# A nanobody against the strand and helix of a PilZ domain protein

This site on an alphaproteobacterial PilZ domain-containing protein posed a mixed chemical problem. An exposed strand offered backbone hydrogen bonds, a neighbouring helix presented small and branched hydrophobic side chains, and lysines and acidic residues bordered both. All structures and binding effects described here, however plausible, were computed rather than measured.

Target: MGMFDFLKVDVVEKVKVPKYTAHLNIDGKELTVADLGVNSVTVAGAKLKVGQSVSFDLALKDPKQSLKLKGAGTVAAVDKKKGTRINFTSLPEDSKKAVALFLARLAITR

Starting nanobody: QLQLVESGGGLVQPGGSLRLSCEASGSIANFEFRAWYRQAPGKQRELVAWIAEFGITHYADSVKGRFTISRDNAKNTVYLQMNSLRPEDTAIYYCAAFQFSGSLQTWHWGKGTPVTVSS

Predicted starting complex, target first:
């Protein structure tokens, strides 16, 4: 990679996220998390409908950190391949902060 | 098409101050994380600070207490206020925006704005 590649602007770069474990529990059923953001989570294999409200437990773990929290959300999208996206509606501010710190720690180790 | 534009760099004496700005446009204005990185001559790029939703911030140890990252959502702009500048702060400063998508994280980078701290 040359010096000019380092100076490129508006470069879109996709980087693999270090592995972590994420599970979402809804009504006793544990679902695998496919994607996690500060305001939403996407799960595989859920039988949920757009607009449905859910209460959940979220567990996150990697070798250096773990987090367990409770919240509520509304199903925003359902897709066979991408999974079911749930937007958080009742996640306490401290819990949103904890998710943001968890995710940022994974990204910033680069 | 530029989606992140830095400004505010320049030449400043030790002990002085500068404020860097990073304006985002398009879809990346909504990215969950915004950050400042810097690269000094002969060194690897290093994190300076990041800001996330809900006012969550983080700073590299070398800049804590001297630099402040902040966000103006109405202008889609993130700032880095740099006070008590030292010669070791001399670098090209890059703003970034990133978010997660499954097992990938997507980064957008600006062109950089140079900062020189020298007598």

Numbering is sequential along each chain, not by an antibody scheme. Initially, the binder's CDR3 ran along the target strand from Val11 to Val17, while CDR1 and CDR2 faced the target's Val38 loop and helix. Each trial modified the baseline, the best design up to that point.

## The exposed strand and the Val38 loop

Trial 1 changed the binder by Q105A. Gln105 had paired its backbone with target Val15 and rested against Val17 and Ala107. What followed was enhanced predicted binding, and Q105A entered the baseline. Ala105 kept only the backbone bond, and a few contacts lapsed elsewhere, but binder Trp107 now reached target Val15. The smaller side chain may have let the strands settle together.

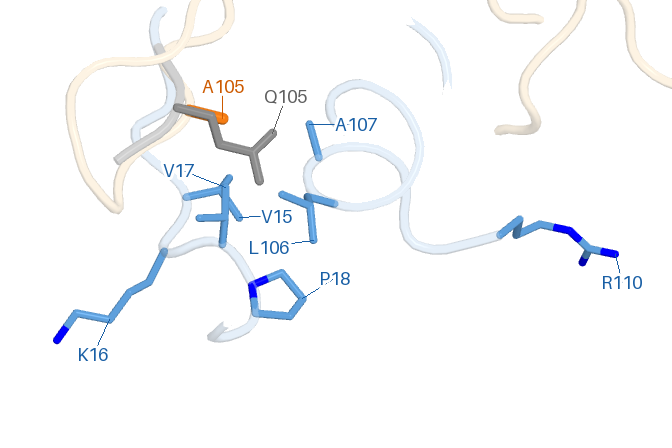
Q105A near target Val15, Val17 and Ala107, with the old side chain gray, the new one orange and target residues blue. In every panel, a dashed line is a polar contact in that particular model; the description keeps to bonds found in a majority of the models.

Trial 2 combined E32A, F33L and F54R. Binder Glu32 had hydrogen-bonded to the target's Val38 backbone, Phe33 had covered target Val38, Ala100, Leu103 and Ala104, and Phe54 had met target Asn39. Against the baseline, the variant ranked far lower for predicted binding. It could not be placed reliably. Shrinking the ring that bridged loop and helix was a plausible cause, though not an isolated one.

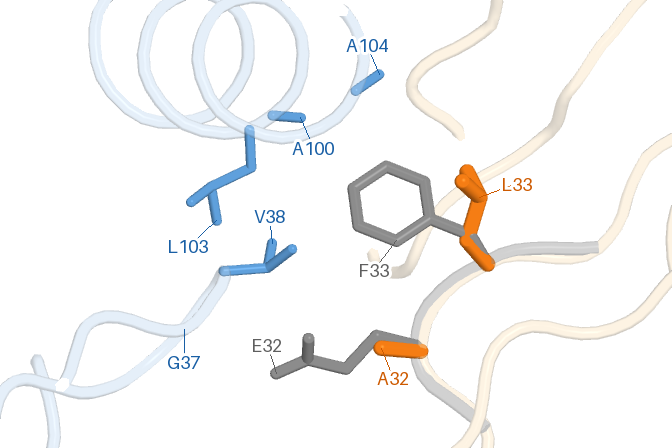
F33L and E32A laid onto the earlier pose, near target Val38, Ala100, Leu103 and Ala104.

## The helix face

Trial 3 made W50F, where the binder's tryptophan had lain across target Ala100, Leu101 and Ala104. Modelled binding after the substitution was weaker. Phe50 kept those neighbours, but binder Phe33 lost target Val38 and binder Phe98 lost target Ala107. The larger indole may have supported the surrounding packing.

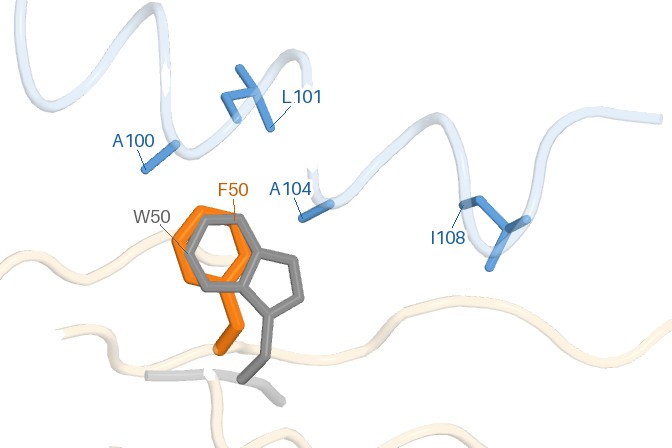
W50F beside target Ala100, Leu101, Ala104 and Ile108.

Trial 4 combined W50I, F98I and W107V. Besides Trp50's helix contacts, binder Phe98 had touched target Ala107, and Trp107 had met target Val15, Ala107 and Ile108 while pairing with the Glu13 backbone. The binder's predicted hold loosened. No dependable pose emerged, though replacing these rings with smaller branched groups may have left the interface underfilled.

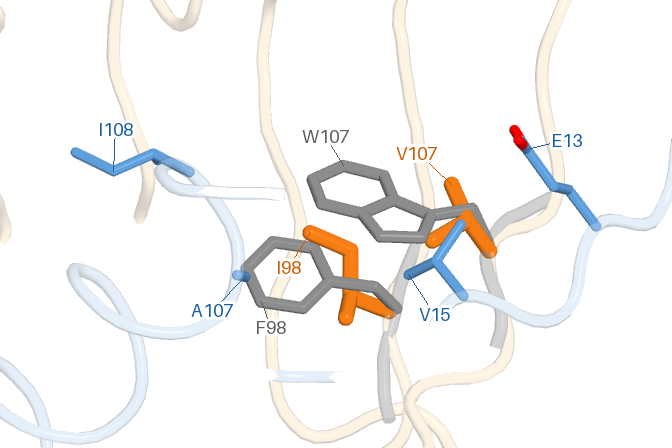
W107V and F98I near target Glu13, Val15, Ala107 and Ile108.

Trial 5 joined W50S, at the same helix contact, to S101R and S103M. Binder Ser101 had grazed target Asp35, and Ser103 had paired with the target's Val17 backbone. Together, the changes decreased predicted affinity. The placement was uncertain, but removing the indole offered a possible explanation consistent with W50F.

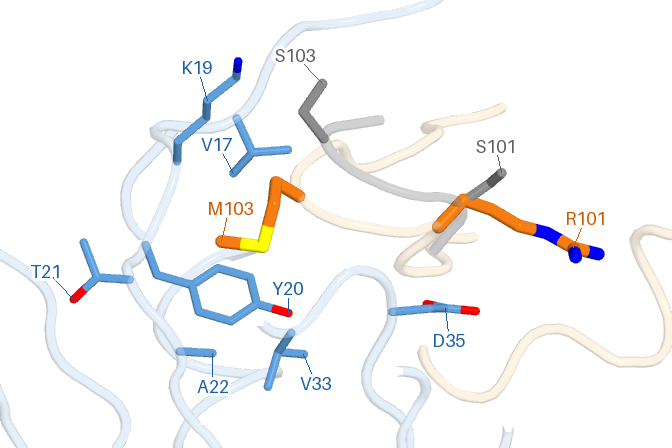
S103M and S101R near target Val17, Lys19 and Asp35.

## Loop contacts across strand and helix

Trial 6 made E32L, S103N and H108V. Binder Glu32 and Ser103 had bonded to the target backbone at Val38 and Val17, respectively, while His108 had hydrogen-bonded to target Asp10 and touched Val12. The prediction: a worse binder. Asn103 kept the backbone bond and Val108 still met target Val12, but the side-chain hydrogen bonds from positions 32 and 108 disappeared. Their loss probably contributed, since hydrocarbon side chains cannot replace them.

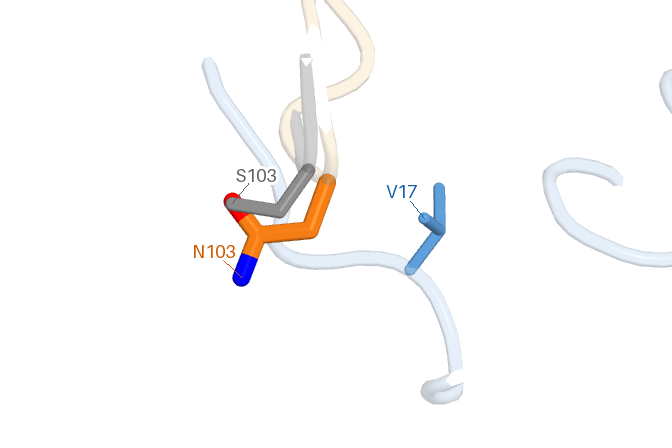
S103N beside target Val17.

Trial 7 changed the binder by E53R, I56L and L104S. Glu53 had brushed target Asn39, Ile56 had sat against target Lys96, Lys97 and Ala100, and Leu104 against target Lys16. Predicted binding was impaired. Leu56 retained only target Lys97, Ser104 shifted to target Lys14, and Arg53 remained marginal. Leucine branches farther from the backbone than isoleucine and may have fitted the helix less well.

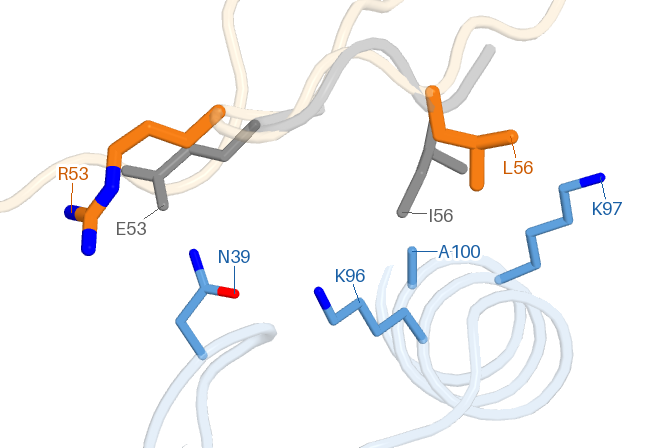
I56L and E53R near target Asn39, Lys96, Lys97 and Ala100.

Trial 8 combined I56W, W107I and H108T. Binder Ile56 had met the helix near target Lys97, Trp107 had bridged strand and helix, and His108 had engaged target Asp10 and Val12. The variant ranked far below the baseline for computed binding. Without a trustworthy pose, crowding at 56 and lost coverage at 107 remained conjectures.

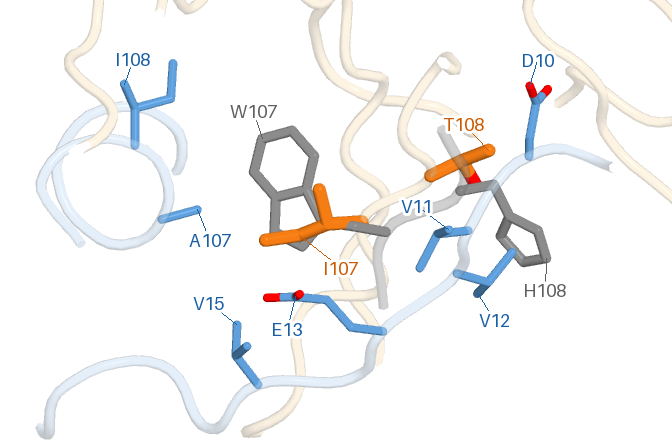
W107I and H108T near target Asp10, Val12, Val15 and Ala107.

Trial 9 made W50I alone, replacing the indole over target Ala100, Leu101 and Ala104. Predicted binding afterwards was weaker. Ile50 reached only target Ala104, suggesting that this shallow surface needed breadth as well as hydrophobicity.

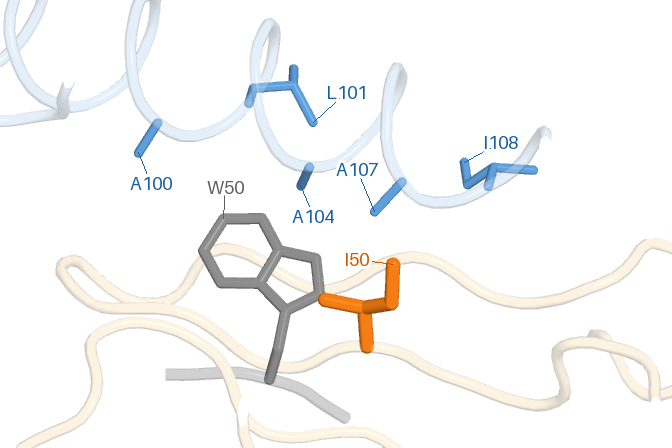
W50I beside target Ala100, Leu101 and Ala104.

Trial 10 made E32D, F100P and A105T. Binder Glu32 had bonded to target Val38, Phe100 had contacted target Val17, Leu103 and Ala107, and Ala105 had paired with target Val15. The modelled hold loosened. The binder shifted, the new residues made only glancing contacts, and the hydrogen bonds at 32 and 105 were lost. Proline may have distorted CDR3 while removing a ring that linked strand and helix.

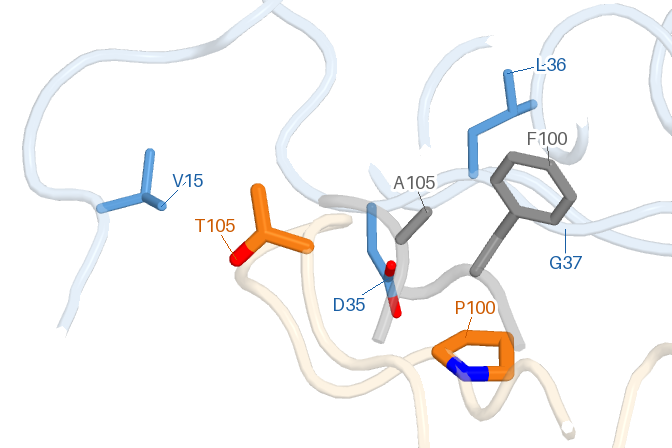
F100P and A105T near target Val15, Asp35, Leu36 and Gly37, with the old binder laid onto the new pose.

Trial 11 combined F33W, I56Q and T106R. Binder Phe33 had spanned target Val38 and the helix, Ile56 had adjoined target Lys96, Lys97 and Ala100, and Thr106 had touched target Lys14. These changes greatly decreased predicted affinity. The geometry was unresolved, so excess bulk at 33, polarity at 56 and repulsion between Arg106 and target Lys14 were all possible causes.

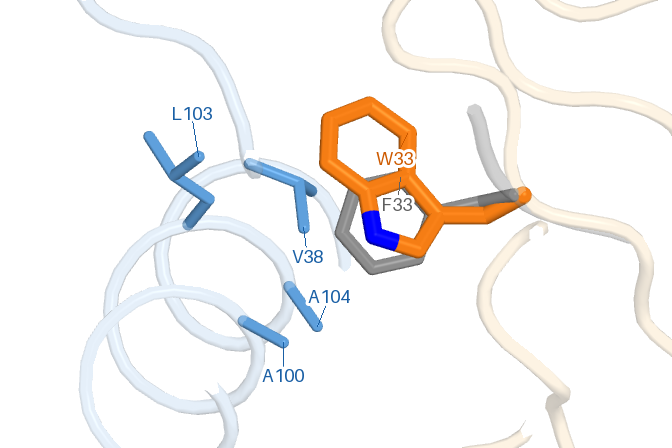
F33W laid onto the earlier pose, near target Val38, Ala100, Leu103 and Ala104.

Trial 12 made I28E, F98H and H108N. Binder Ile28 had skimmed target Asp10, Phe98 had met target Ala107, and His108 had contacted target Asp10 and Val12. The computed result: a far worse binder. No reliable arrangement was found. An acid near target Asp10 and a more polar ring against the helix could both have been costly.

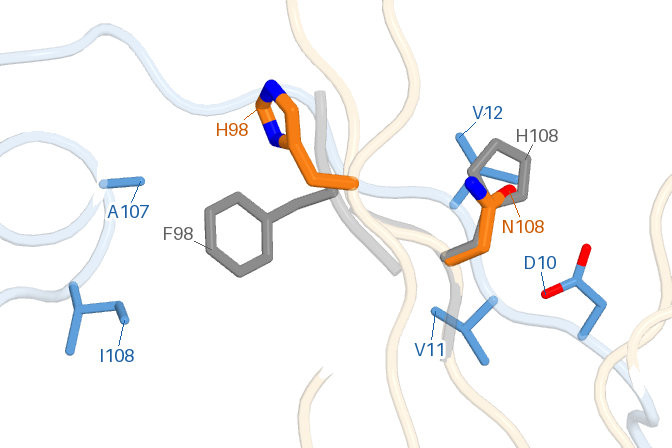
H108N and F98H near target Asp10, Val12, Ala107 and Ile108.

## The CDR2 and CDR3 flanks

Trial 13 changed the binder by T57I, at a threonine that had only grazed target Lys97. Impaired binding followed in the prediction. Ile57 was just as peripheral, so the contacts did not explain the result.

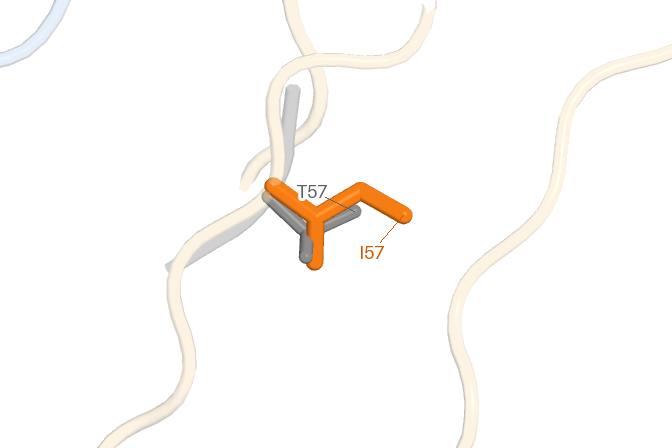
T57I, with no target residue close enough to be drawn.

Trial 14 combined F54T, I56V and W107F. Binder Phe54 had touched target Asn39, Ile56 had met target Lys96, Lys97 and Ala100, and Trp107 had covered target Val15, Ala107 and Ile108. The variant ranked far higher for predicted binding and became the baseline. Thr54 met target Val38, Val56 kept its helix contacts, and Phe107 gave up target Ile108 but retained the rest, including the backbone bond to Glu13. Less bulk with similar shapes at 56 and 107 may have eased the fit, although no substitution could be credited alone.

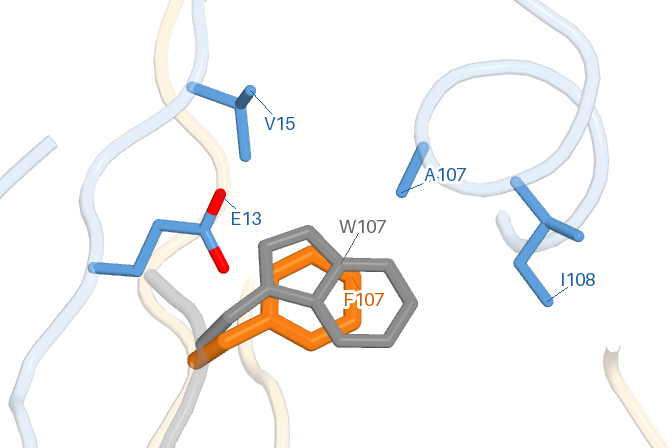
W107F beside target Glu13, Val15, Ala107 and Ile108.

Trial 15 made E53S, F100W and S101Y. In the new baseline, binder Glu53 had touched target Val38 and hydrogen-bonded to Asn39, Phe100 had linked target Val17 with the helix, and Ser101 had brushed target Asp35. Computed binding was weaker. Ser53 lost the hydrogen bond, Trp100 lost target Val17, and Tyr101 found no consistent partner. Binder Gly102 also lost its bond to target Asp35, suggesting that the larger rings disturbed the loop.

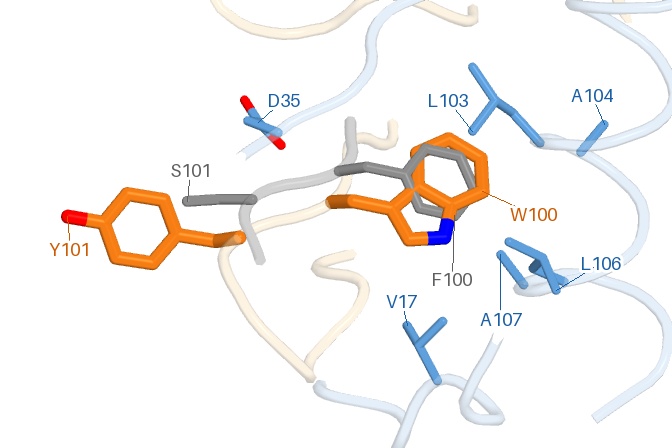
F100W and S101Y near target Val17, Asp35, Leu103 and Ala107.

Trial 16 combined F33A, V56D and F107L. Binder Phe33 had covered target Val38 and the helix, Val56 had met target Lys96, Lys97 and Ala100, and Phe107 had bridged target Val15 and Ala107. The predicted hold loosened sharply. In a shifted pose, Ala33 and Asp56 scarcely reached the helix, and Leu107 touched target Glu13 without the backbone bond. New hydrogen bonds elsewhere apparently could not offset the lost hydrophobic contact.

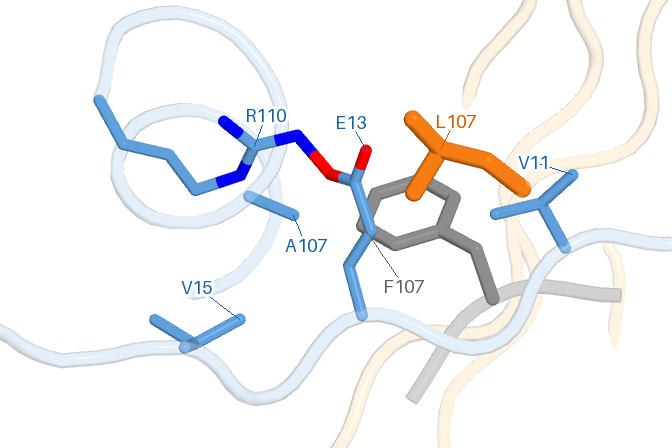
F107L near target Glu13, Val15 and Ala107.

Trial 17 made L104E, where the binder's leucine had leaned on target Lys16. The change left predicted affinity about the same and was not kept. Glu104 only skimmed target Lys14 through Val17. Any attraction to the lysines may have merely balanced the lost packing.

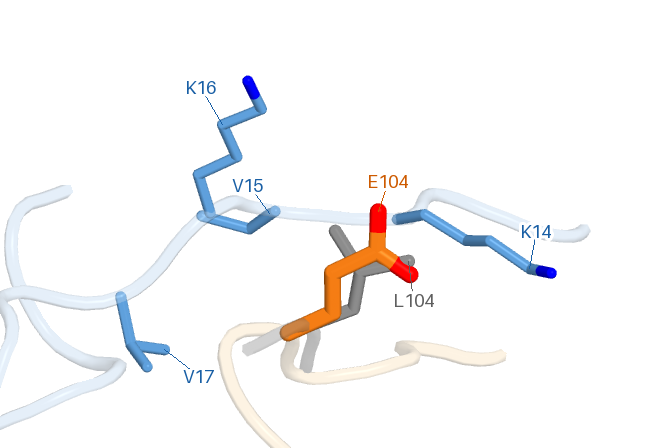
L104E beside target Lys14, Val15, Lys16 and Val17.

Trial 18 combined F98I, G102F and S103R. Binder Phe98 had contacted target Ala107 and Ile108, while the backbones of Gly102 and Ser103 had bonded to target Asp35 and Val17, respectively. The prediction: a better binder, and a new baseline. Ile98 kept target Ile108, and both backbone bonds survived, although Arg103 lay near the like charges of target Lys16 and Lys19. Binder Phe33 gained contact with target Ile108, Tyr37 bonded to that residue's backbone, and binder Leu47 met target Thr109. Closer seating at the helix end may have outweighed the repulsion, but the substitutions were not separated.

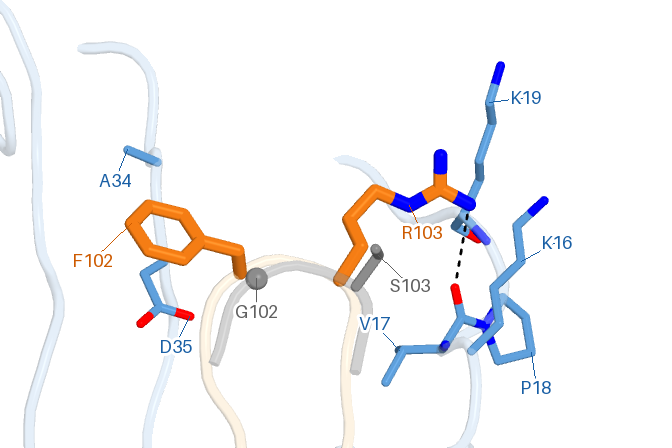
S103R and G102F near target Lys16, Val17, Lys19 and Asp35.

## The whole interface

The best design carried F54T, I56V, F98I, G102F, S103R, Q105A and W107F. Its predicted binding was far better than the starting nanobody's, and its interface was modelled with confidence.

Final nanobody: QLQLVESGGGLVQPGGSLRLSCEASGSIANFEFRAWYRQAPGKQRELVAWIAETGVTHYADSVKGRFTISRDNAKNTVYLQMNSLRPEDTAIYYCAAIQFSFRLATFHWGKGTPVTVSS

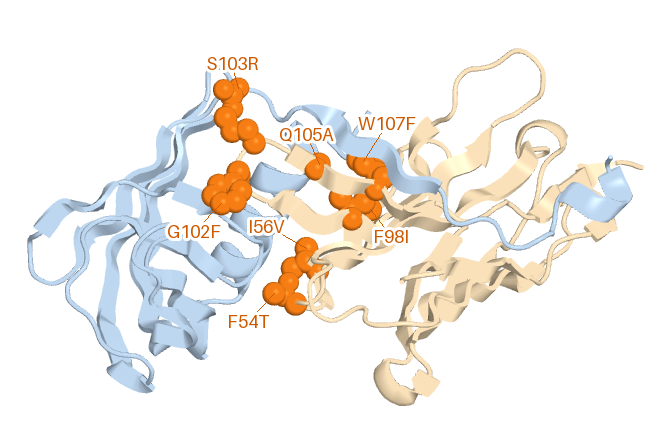
The final complex, with the target pale blue, the binder pale orange and side chains that differ from the start as orange spheres.

The predictions favored backbone pairing from binder positions 103, 105, 107 and 109 to target Val17, Val15, Glu13 and Val11, with alanine preferred to glutamine at 105. Over the helix they favored the binder's broad Trp50, phenylalanines at 33, 100 and 107, and compact, beta-branched residues at 54 and 56. Among these, only the preferences at 50 and 105 rested on single substitutions.

The predictions argued against shrinking binder Trp50 or putting isoleucine at 57. More tentatively, they disfavored replacing Phe33 or Phe100, making 107 aliphatic, placing bulky or polar groups at 56, and giving up Glu32 or His108. An acid at 104, facing the target's lysines, brought no predicted gain. Overall, they favored an intact strand pairing beside hydrophobic side chains sized to the helix.